Interviewer: How does an antibody grip a surface where acidic side chains, which favor water or polar partners, sit among small hydrophobic ones and exposed backbone? That is the problem at this site on a bacterial precorrin methylase.

The target is: MIVEFGMGTSLRRGDYTEAAARAVRAALWRNSINLAEYMGVEKGDMRIEVRIACAKPEAVDVAELAGIFPYGQITFAVEKGGLDVERPEGVGKPMVMAQAALIVSLEVLQ

The starting Fv is: VH: EVQLVESGGGLVQPGGSLRLSCAASGFTLSKSPMNWVRQAPGKGLEWVSWISKDGNNKYYADSVKGRFTISRDNAKNSLSLQMNSLRDEDTAVYYCARIKSSGDKEKKDVWGQGTTVTVSS VL: DIQMTQSPSSVSASVGDRVTITCRASQGISAYLAWYQQKPGKAPKFLIYAASRLESGVPSRFSGSGSGTDFTLTISSLQPEDFATYYCLQYLSIAFTFGGGTKVEIK

A model of the two together, with the target as the first chain:
């Protein structure tokens, strides 16, 4: 079992899906050796649980996040969290932050 | 005015092929994932296929996997479904749809009126 | 795949009746559930997303509830235009899946 964490923001658009996608990609990028292993080693036997936290969980388009993973068994859980920051002038959408945890398991390993 | 219009349906023999098209107007197709959904006569709705915004990721229902290919041409603002090795159970009205999959109020759920495919021996 | 079990398959009701339709997911889908209305010969019409949020322009007599595996669509006072078939859709994971539908008929 390997756990990777990432954080992502959407500062101008206030877009929860964008923030979540950036959080997931940051988690994958933070462990570049693991990304190479995803692409070459497991041939689709990898199980990845993606946990996302943000202020509006229902605003995340989970289907769009699945496209970040070319293969593997991907499951998603989106929950309340994040740390949105309101704009000082009170104008526009909040600055959105999302967190991601990737929990990676190899089903064929014993 | 946001609109999706399907075309390319018709009568075909089992084992035959058809290519369905879906033209979008009033919005930019490249900004959203797209779906095909079908409905057999007197039956419920069945999701068929999904394609990502850039066209690089595609998913299919098990019932059509290996026989159907979804594609998009973002420059022409269009979506396609190539259907090969057609079977009697593929007889349905086929809808192209932008299915709302988030709480984003700016992205609306949009369906075409459907095109009919009849597979008859 | 996540299977959606919808019940009842049909209901006979009169104008003014309260109608309740249920949908059950084979595994947890949080609130990633939508409800659609379909009239014969027409494309499905979007009613509710995120289990309980009404789409713009949908009458307030429609309401949705539930989270996890069990979901309910309620029409508080049935109107003549509400006689249709209703479908739930899970959209947490691809493949997206519809319930089998509930036909609401005039008694």
């Amino acid at each position: 079992m390997i756990v990777e964490f990432g954080m992502g923001t959407s500062l101008r658009r206030g877009d929860y899906t964008e923030a979540a996608a950036r959080a997931v990609r940051a988690a994958l990028w933070r462990n570049s050796i693991n990304l190479a292993e995803y692409m070459g080693v497991e041939k689709g036997d990898m199980r990845i649980e993606v946990r996302i936290a943000c202020a509006k969980p229902e605003a995340v388009d989970v289907a769009e996040l699945a496209g970040i993973f070319p293969y593997g068994q991907i499951t998603f859980a989106v929950e309340k969290g994040g740390l949105d920051v309101e704009r000082p002038e009170g104008v526009g959408k909040p600055m959105v932050m999302a967190q991601a945890a990737l929990i990676v398991s190899l089903e064929v390993l014993q | 005015e946001v609109q999706l219009v399907e075309s390319g349906g018709g009568l075909v023999q089992p084992g035959g092929s058809l290519r369905l098209s879906c033209a979008a107007s009033g919005f930019t197709l490249s900004k959203s994932p797209m779906n095909w959904v079908r409905q057999a006569p007197g039956k419920g709705l069945e999701w068929v296929s999904w394609i990502s915004k850039d066209g690089n990721n595609k998913y299919y229902a098990d019932s059509v996997k290996g026989r159907f290919t979804i594609s998009r041409d973002n420059a022409k603002n269009s979506l396609s479904l190539q259907m090969n090795s057609l079977r009697d159970e593929d007889t349905a009205v086929y809808y192209c749809a932008r299915i709302k999959s988030s709480g984003d109020k700016e992205k609306k759920d949009v369906w075409g009126q459907g095109t009919t495919v009849t597979v008859s021996s | 795949d996540i299977q959606m079990t919808q019940s009842p398959s049909s209901v006979s009701a009169s104008v003014g009746d309260r109608v309740t339709i249920t949908c059950r997911a084979s595994q947890g889908i949080s609130a990633y559930l939508a409800w659609y209305q379909q009239k014969p010969g027409k494309a499905p019409k979007f009613l509710i997303y995120a289990a309980s949020r009404l789409e713009s322009g949908v009458p307030s007599r429609f309401s949705g509830s539930g989270s996890g595996t069990d979901f309910t669509l309620t029409i508080s006072s049935l109107q003549p235009e509400d006689f249709a078939t209703y479908y739930c859709l899970q959209y947490l994971s691809i493949a997206f899946t519809f319930g089998g539908g509930t036909k609401v008929e005039i008694k």

Designer: Every structure and outcome here is a computational prediction about the interface, not a measurement. Numbering runs sequentially along each chain. Binder residues carry VH or VL, and the parent is the best design so far.

Interviewer: What does VH S102->A, in CDR-H3, do?

Designer: It underperforms the parent in silico. The serine rests against target D61, and the alanine variant has no reliable predicted pose. The hydroxyl may suit that acidic neighbor better than a bare methyl does.

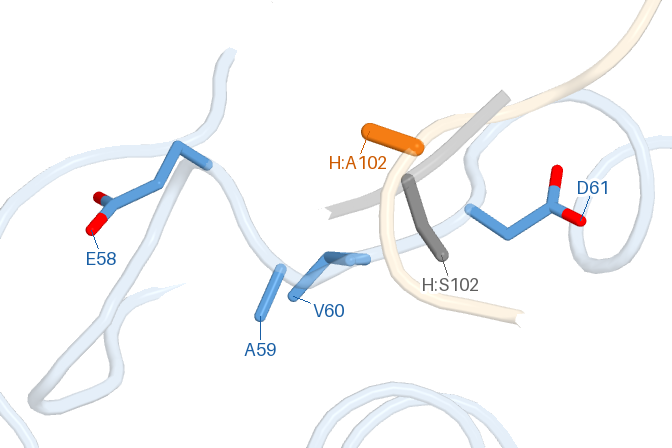
VH S102->A near target E58, A59, V60 and D61, with the old side chain gray, the new one orange and the target blue. Dashes in these pictures mark polar contacts in a single prediction; the text follows the consensus of the predictions, so the two can differ.

Interviewer: And VH S102->V?

Designer: This also underperforms. Valine puts a branched hydrocarbon where serine meets target D61, but the complex is too uncertain to describe new contacts.

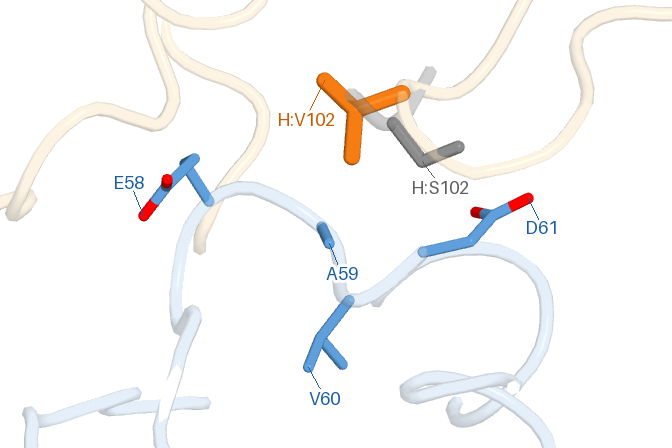
VH S102->V with target E58, A59, V60 and D61.

Interviewer: What about VH W50->V, in CDR-H2?

Designer: The variant underperforms in silico. Tryptophan lies against target A63, and the much shorter valine plausibly cannot fill the same space. Without a dependable pose, that remains an inference.

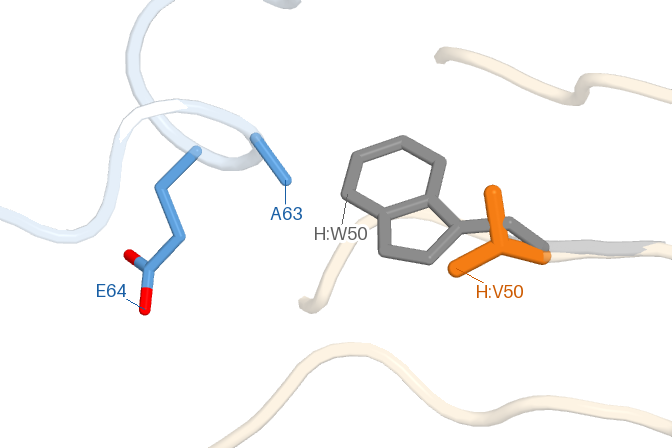
VH W50->V laid onto the parent's pose, with target A63 and E64.

Interviewer: How does VH S102->Y fare?

Designer: It underperforms, so the starting design remains the parent. Tyrosine keeps a hydroxyl but carries it on a large ring, perhaps too large for serine's place beside target D61. No clear binding arrangement emerges.

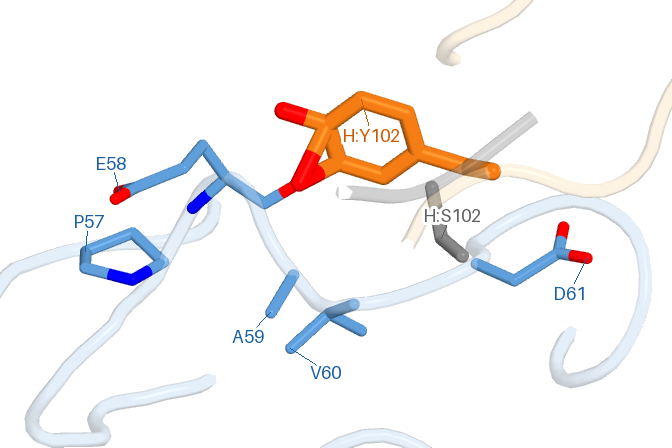
VH S102->Y beside target P57 through D61.

Interviewer: What happens with VH N57->V, in CDR-H2?

Designer: It outperforms the parent in silico and is carried forward. Asparagine touches target G67 and hydrogen-bonds to its backbone, whereas valine keeps only the packing. VH P33 also loses contact with target E64, and VH W50 with target A63. A compact nonpolar group may be cheaper to bury against glycine than an amide, but the contacts alone don't explain the gain.

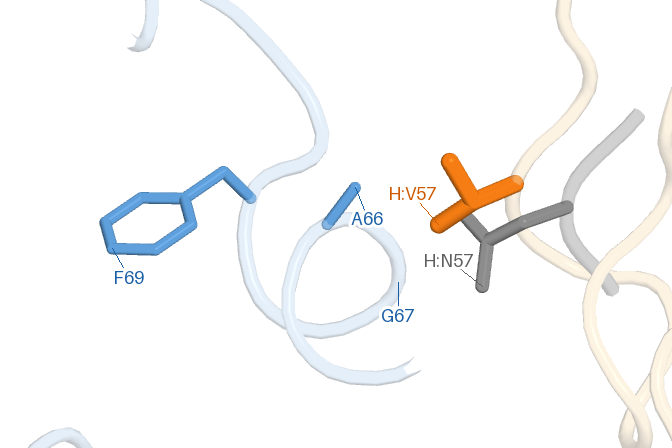
VH N57->V with target A66, G67 and F69.

Interviewer: And VL I94->V, in CDR-L3?

Designer: It comes out about level with the parent, so isoleucine stays. Both side chains meet target A63, which suggests that the extra carbon adds little.

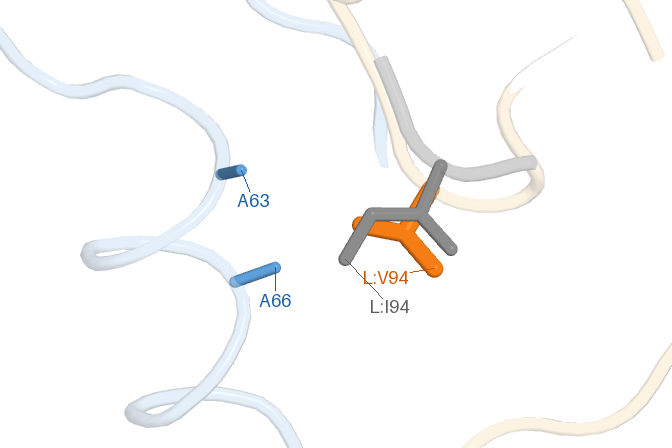
VL I94->V near target A63 and A66.

Interviewer: What does VL Y32->I do in CDR-L1?

Designer: It underperforms by a wide margin in silico. Tyrosine hydrogen-bonds to the backbone of target P57 and V60 while nestling against target E58, V60 and V62. Isoleucine has neither the hydroxyl nor the flat ring, which probably explains why the variant cannot be placed with confidence.

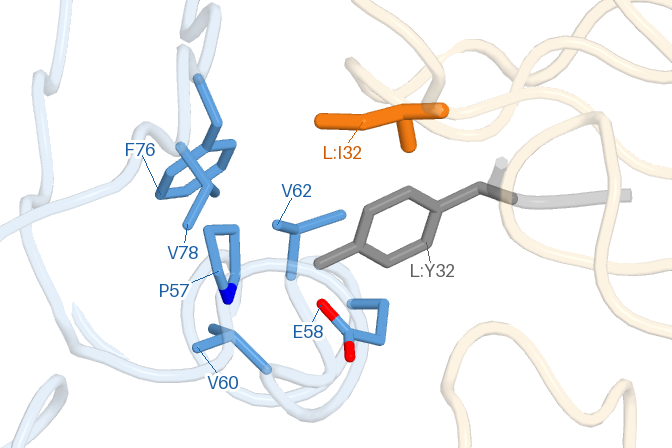
VL Y32->I with target P57, E58, V60, V62, F76 and V78.

Interviewer: What about VL S93->N, in CDR-L3?

Designer: This variant outperforms in silico and becomes the parent. Serine makes no lasting contact with the target. Asparagine reaches a target strand, lying against its T75 and F76 and hydrogen-bonding to the F76 backbone. The longer side chain and its amide seem to bridge a gap that serine cannot.

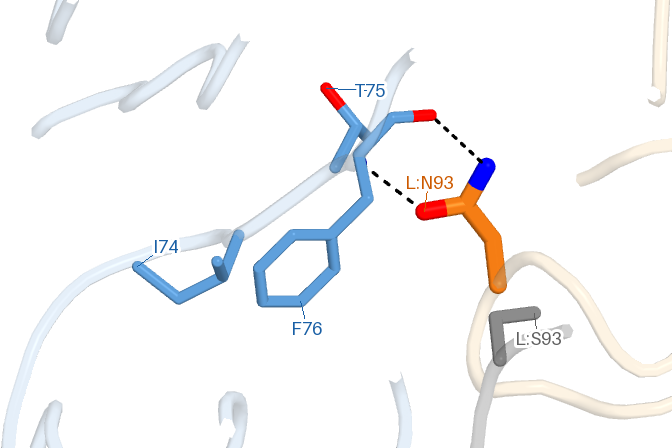
VL S93->N beside target I74, T75 and F76.

Interviewer: How does VH Y59->L, in CDR-H2, compare?

Designer: It roughly matches the parent and is not kept. Tyrosine only grazes target G72 and I74, and leucine makes no consistent contact, so there is apparently little to lose.

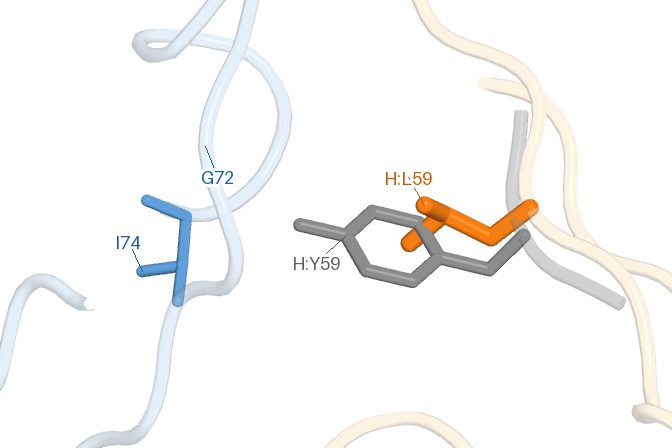
VH Y59->L with target G72 and I74.

Interviewer: And VH G103->I, in CDR-H3?

Designer: In silico it outperforms the parent, and the mutation is kept. Glycine makes a backbone-to-backbone hydrogen bond with target E58. Isoleucine instead presses against target A59, while VL I94 loses its contact with target A63. Covering the methyl group of target A59 may be worth more than the contacts given up.

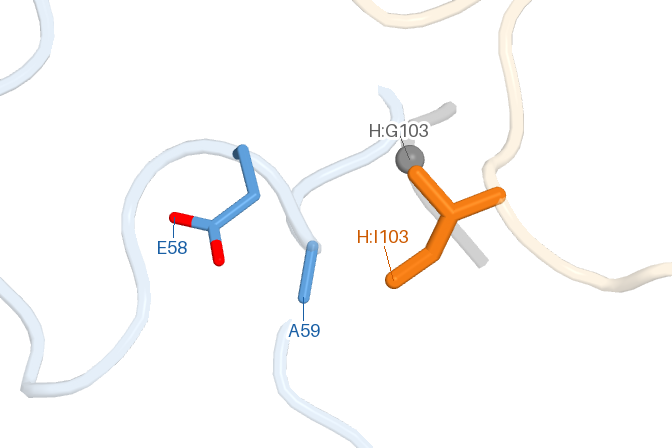
VH G103->I near target E58 and A59.

Interviewer: What comes of VL F96->K, in CDR-L3?

Designer: It underperforms severely, with no trustworthy pose. Phenylalanine only brushes target A63 in this parent, too little to explain the drop. This position commonly lies where VH meets VL, so a charge there may disturb the support for the binding loops.

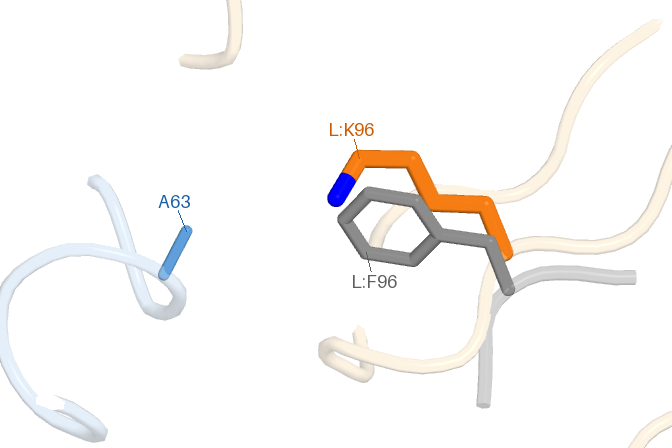
VL F96->K with target A63.

Interviewer: What about VH S102->E?

Designer: That underperforms in silico. Glutamate still touches target D61, as serine does, but brings its own negative charge close to the aspartate. Repulsion is the likely cost.

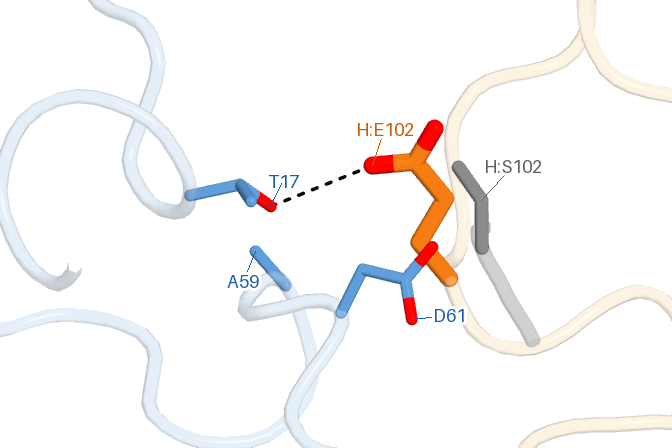
VH S102->E near target T17, A59 and D61.

Interviewer: How does VH S102->Y do on the current parent?

Designer: Here it underperforms heavily. Serine's contact with target D61 disappears, and tyrosine merely skims target A59. The ring seems unable to settle where the small side chain sits.

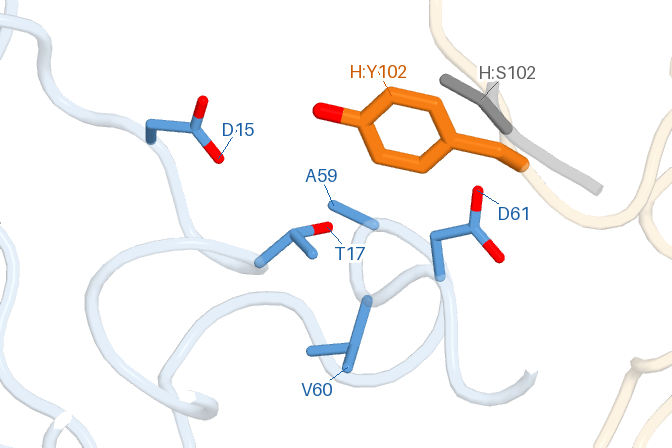
VH S102->Y with target D15, T17, A59, V60 and D61.

Interviewer: And VH K31->T, in CDR-H1?

Designer: The prediction is essentially unchanged, and lysine stays. Either residue makes only glancing contact with target E64. The lysine forms no salt bridge there, which may be why its charge is dispensable.

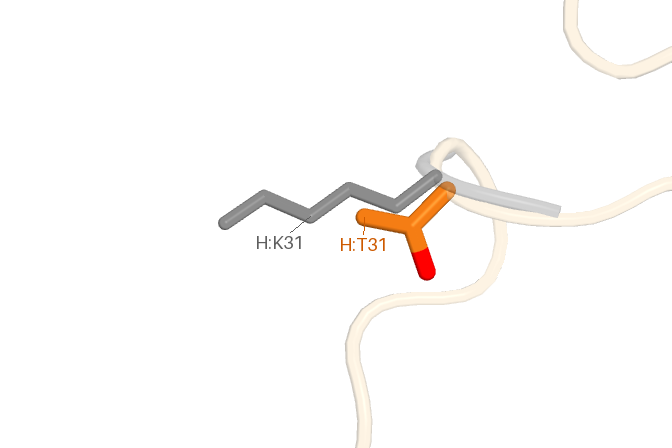
VH K31->T, with no target residue close enough to be drawn.

Interviewer: What does VH S102->A do on this parent?

Designer: It underperforms in silico. Alanine preserves the contact with target D61, so lost packing is not an evident cause. The hydroxyl may offer the carboxylate a more polar neighbor, although no hydrogen bond from this serine is predicted.

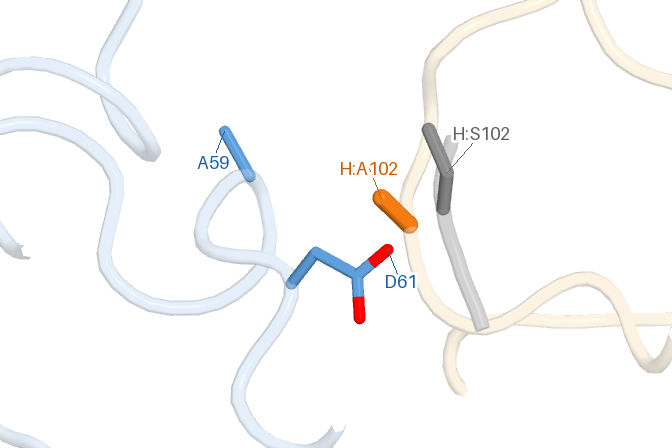
VH S102->A beside target A59 and D61.

Interviewer: And VH S102->H?

Designer: The variant greatly underperforms the parent. Histidine gives up target D61 to lie against target E58 and hydrogen-bond to its backbone. VL L92 gains a contact with target V78, but VL R53 loses its salt bridge to target E58. VH P33, which touches target E64 again in this parent, loses that contact too. Accommodating the ring appears to cost more than the new contacts repay.

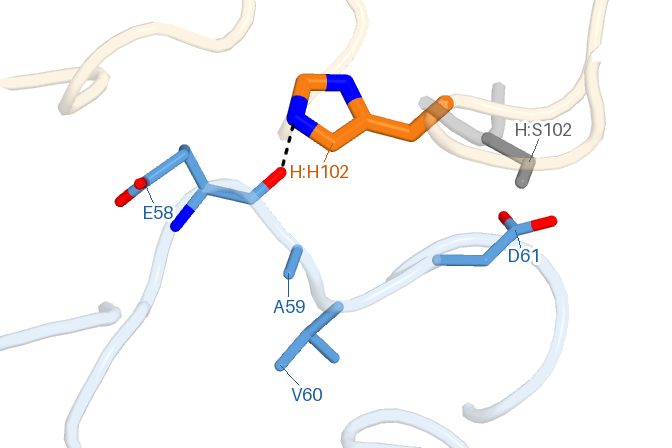
VH S102->H with target E58, A59, V60 and D61.

Interviewer: Which design ranks best overall?

Designer: The one carrying VH N57->V / VH G103->I / VL S93->N. It far outperforms the start in silico, and its interface is predicted with moderate confidence.

Its sequence is: VH: EVQLVESGGGLVQPGGSLRLSCAASGFTLSKSPMNWVRQAPGKGLEWVSWISKDGNVKYYADSVKGRFTISRDNAKNSLSLQMNSLRDEDTAVYYCARIKSSIDKEKKDVWGQGTTVTVSS VL: DIQMTQSPSSVSASVGDRVTITCRASQGISAYLAWYQQKPGKAPKFLIYAASRLESGVPSRFSGSGSGTDFTLTISSLQPEDFATYYCLQYLNIAFTFGGGTKVEIK

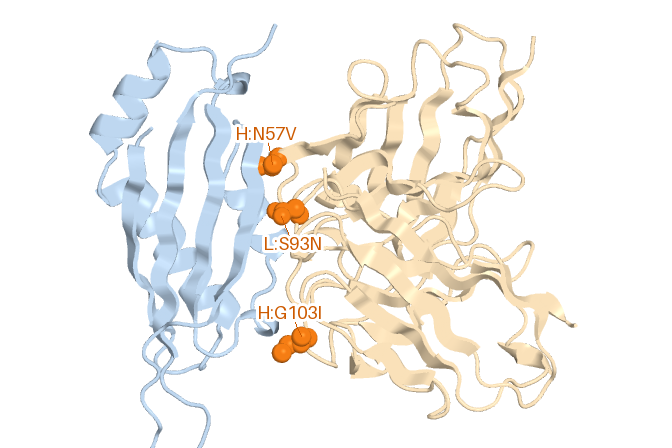
The whole final complex, with the target pale blue, the binder pale orange and the side chains that differ from the start as orange spheres.

Interviewer: What does this target want from a binder?

Designer: The predictions favor polar partners for its acids and exposed backbone, with nonpolar cover for its small residues. In the best design, VH K53 and VL R53 form salt bridges with target E64 and E58 respectively, and VH S101 hydrogen-bonds to target D61, though no variant tests these positions directly. For the backbone, the favored partners are tyrosine at VL 32, bonding to target P57 and V60, and asparagine at VL 93, bonding to target F76.

Branched hydrophobic side chains are favored at VH 57, against target G67, and at VH 103, against target A59. Tryptophan is preferred to valine at VH 50 and ends up against target A66, while VH P33 and VL L92 add packing on target E64 and V62. VH 31, VH 59 and VL 94 each tolerate the one mutation tried.

The predictions argue against replacing the VL Y32 ring with an aliphatic group or putting a positive charge at VL 96. At VH 102, beside target D61, they favor small, polar serine over every nonpolar, acidic or bulky replacement tried.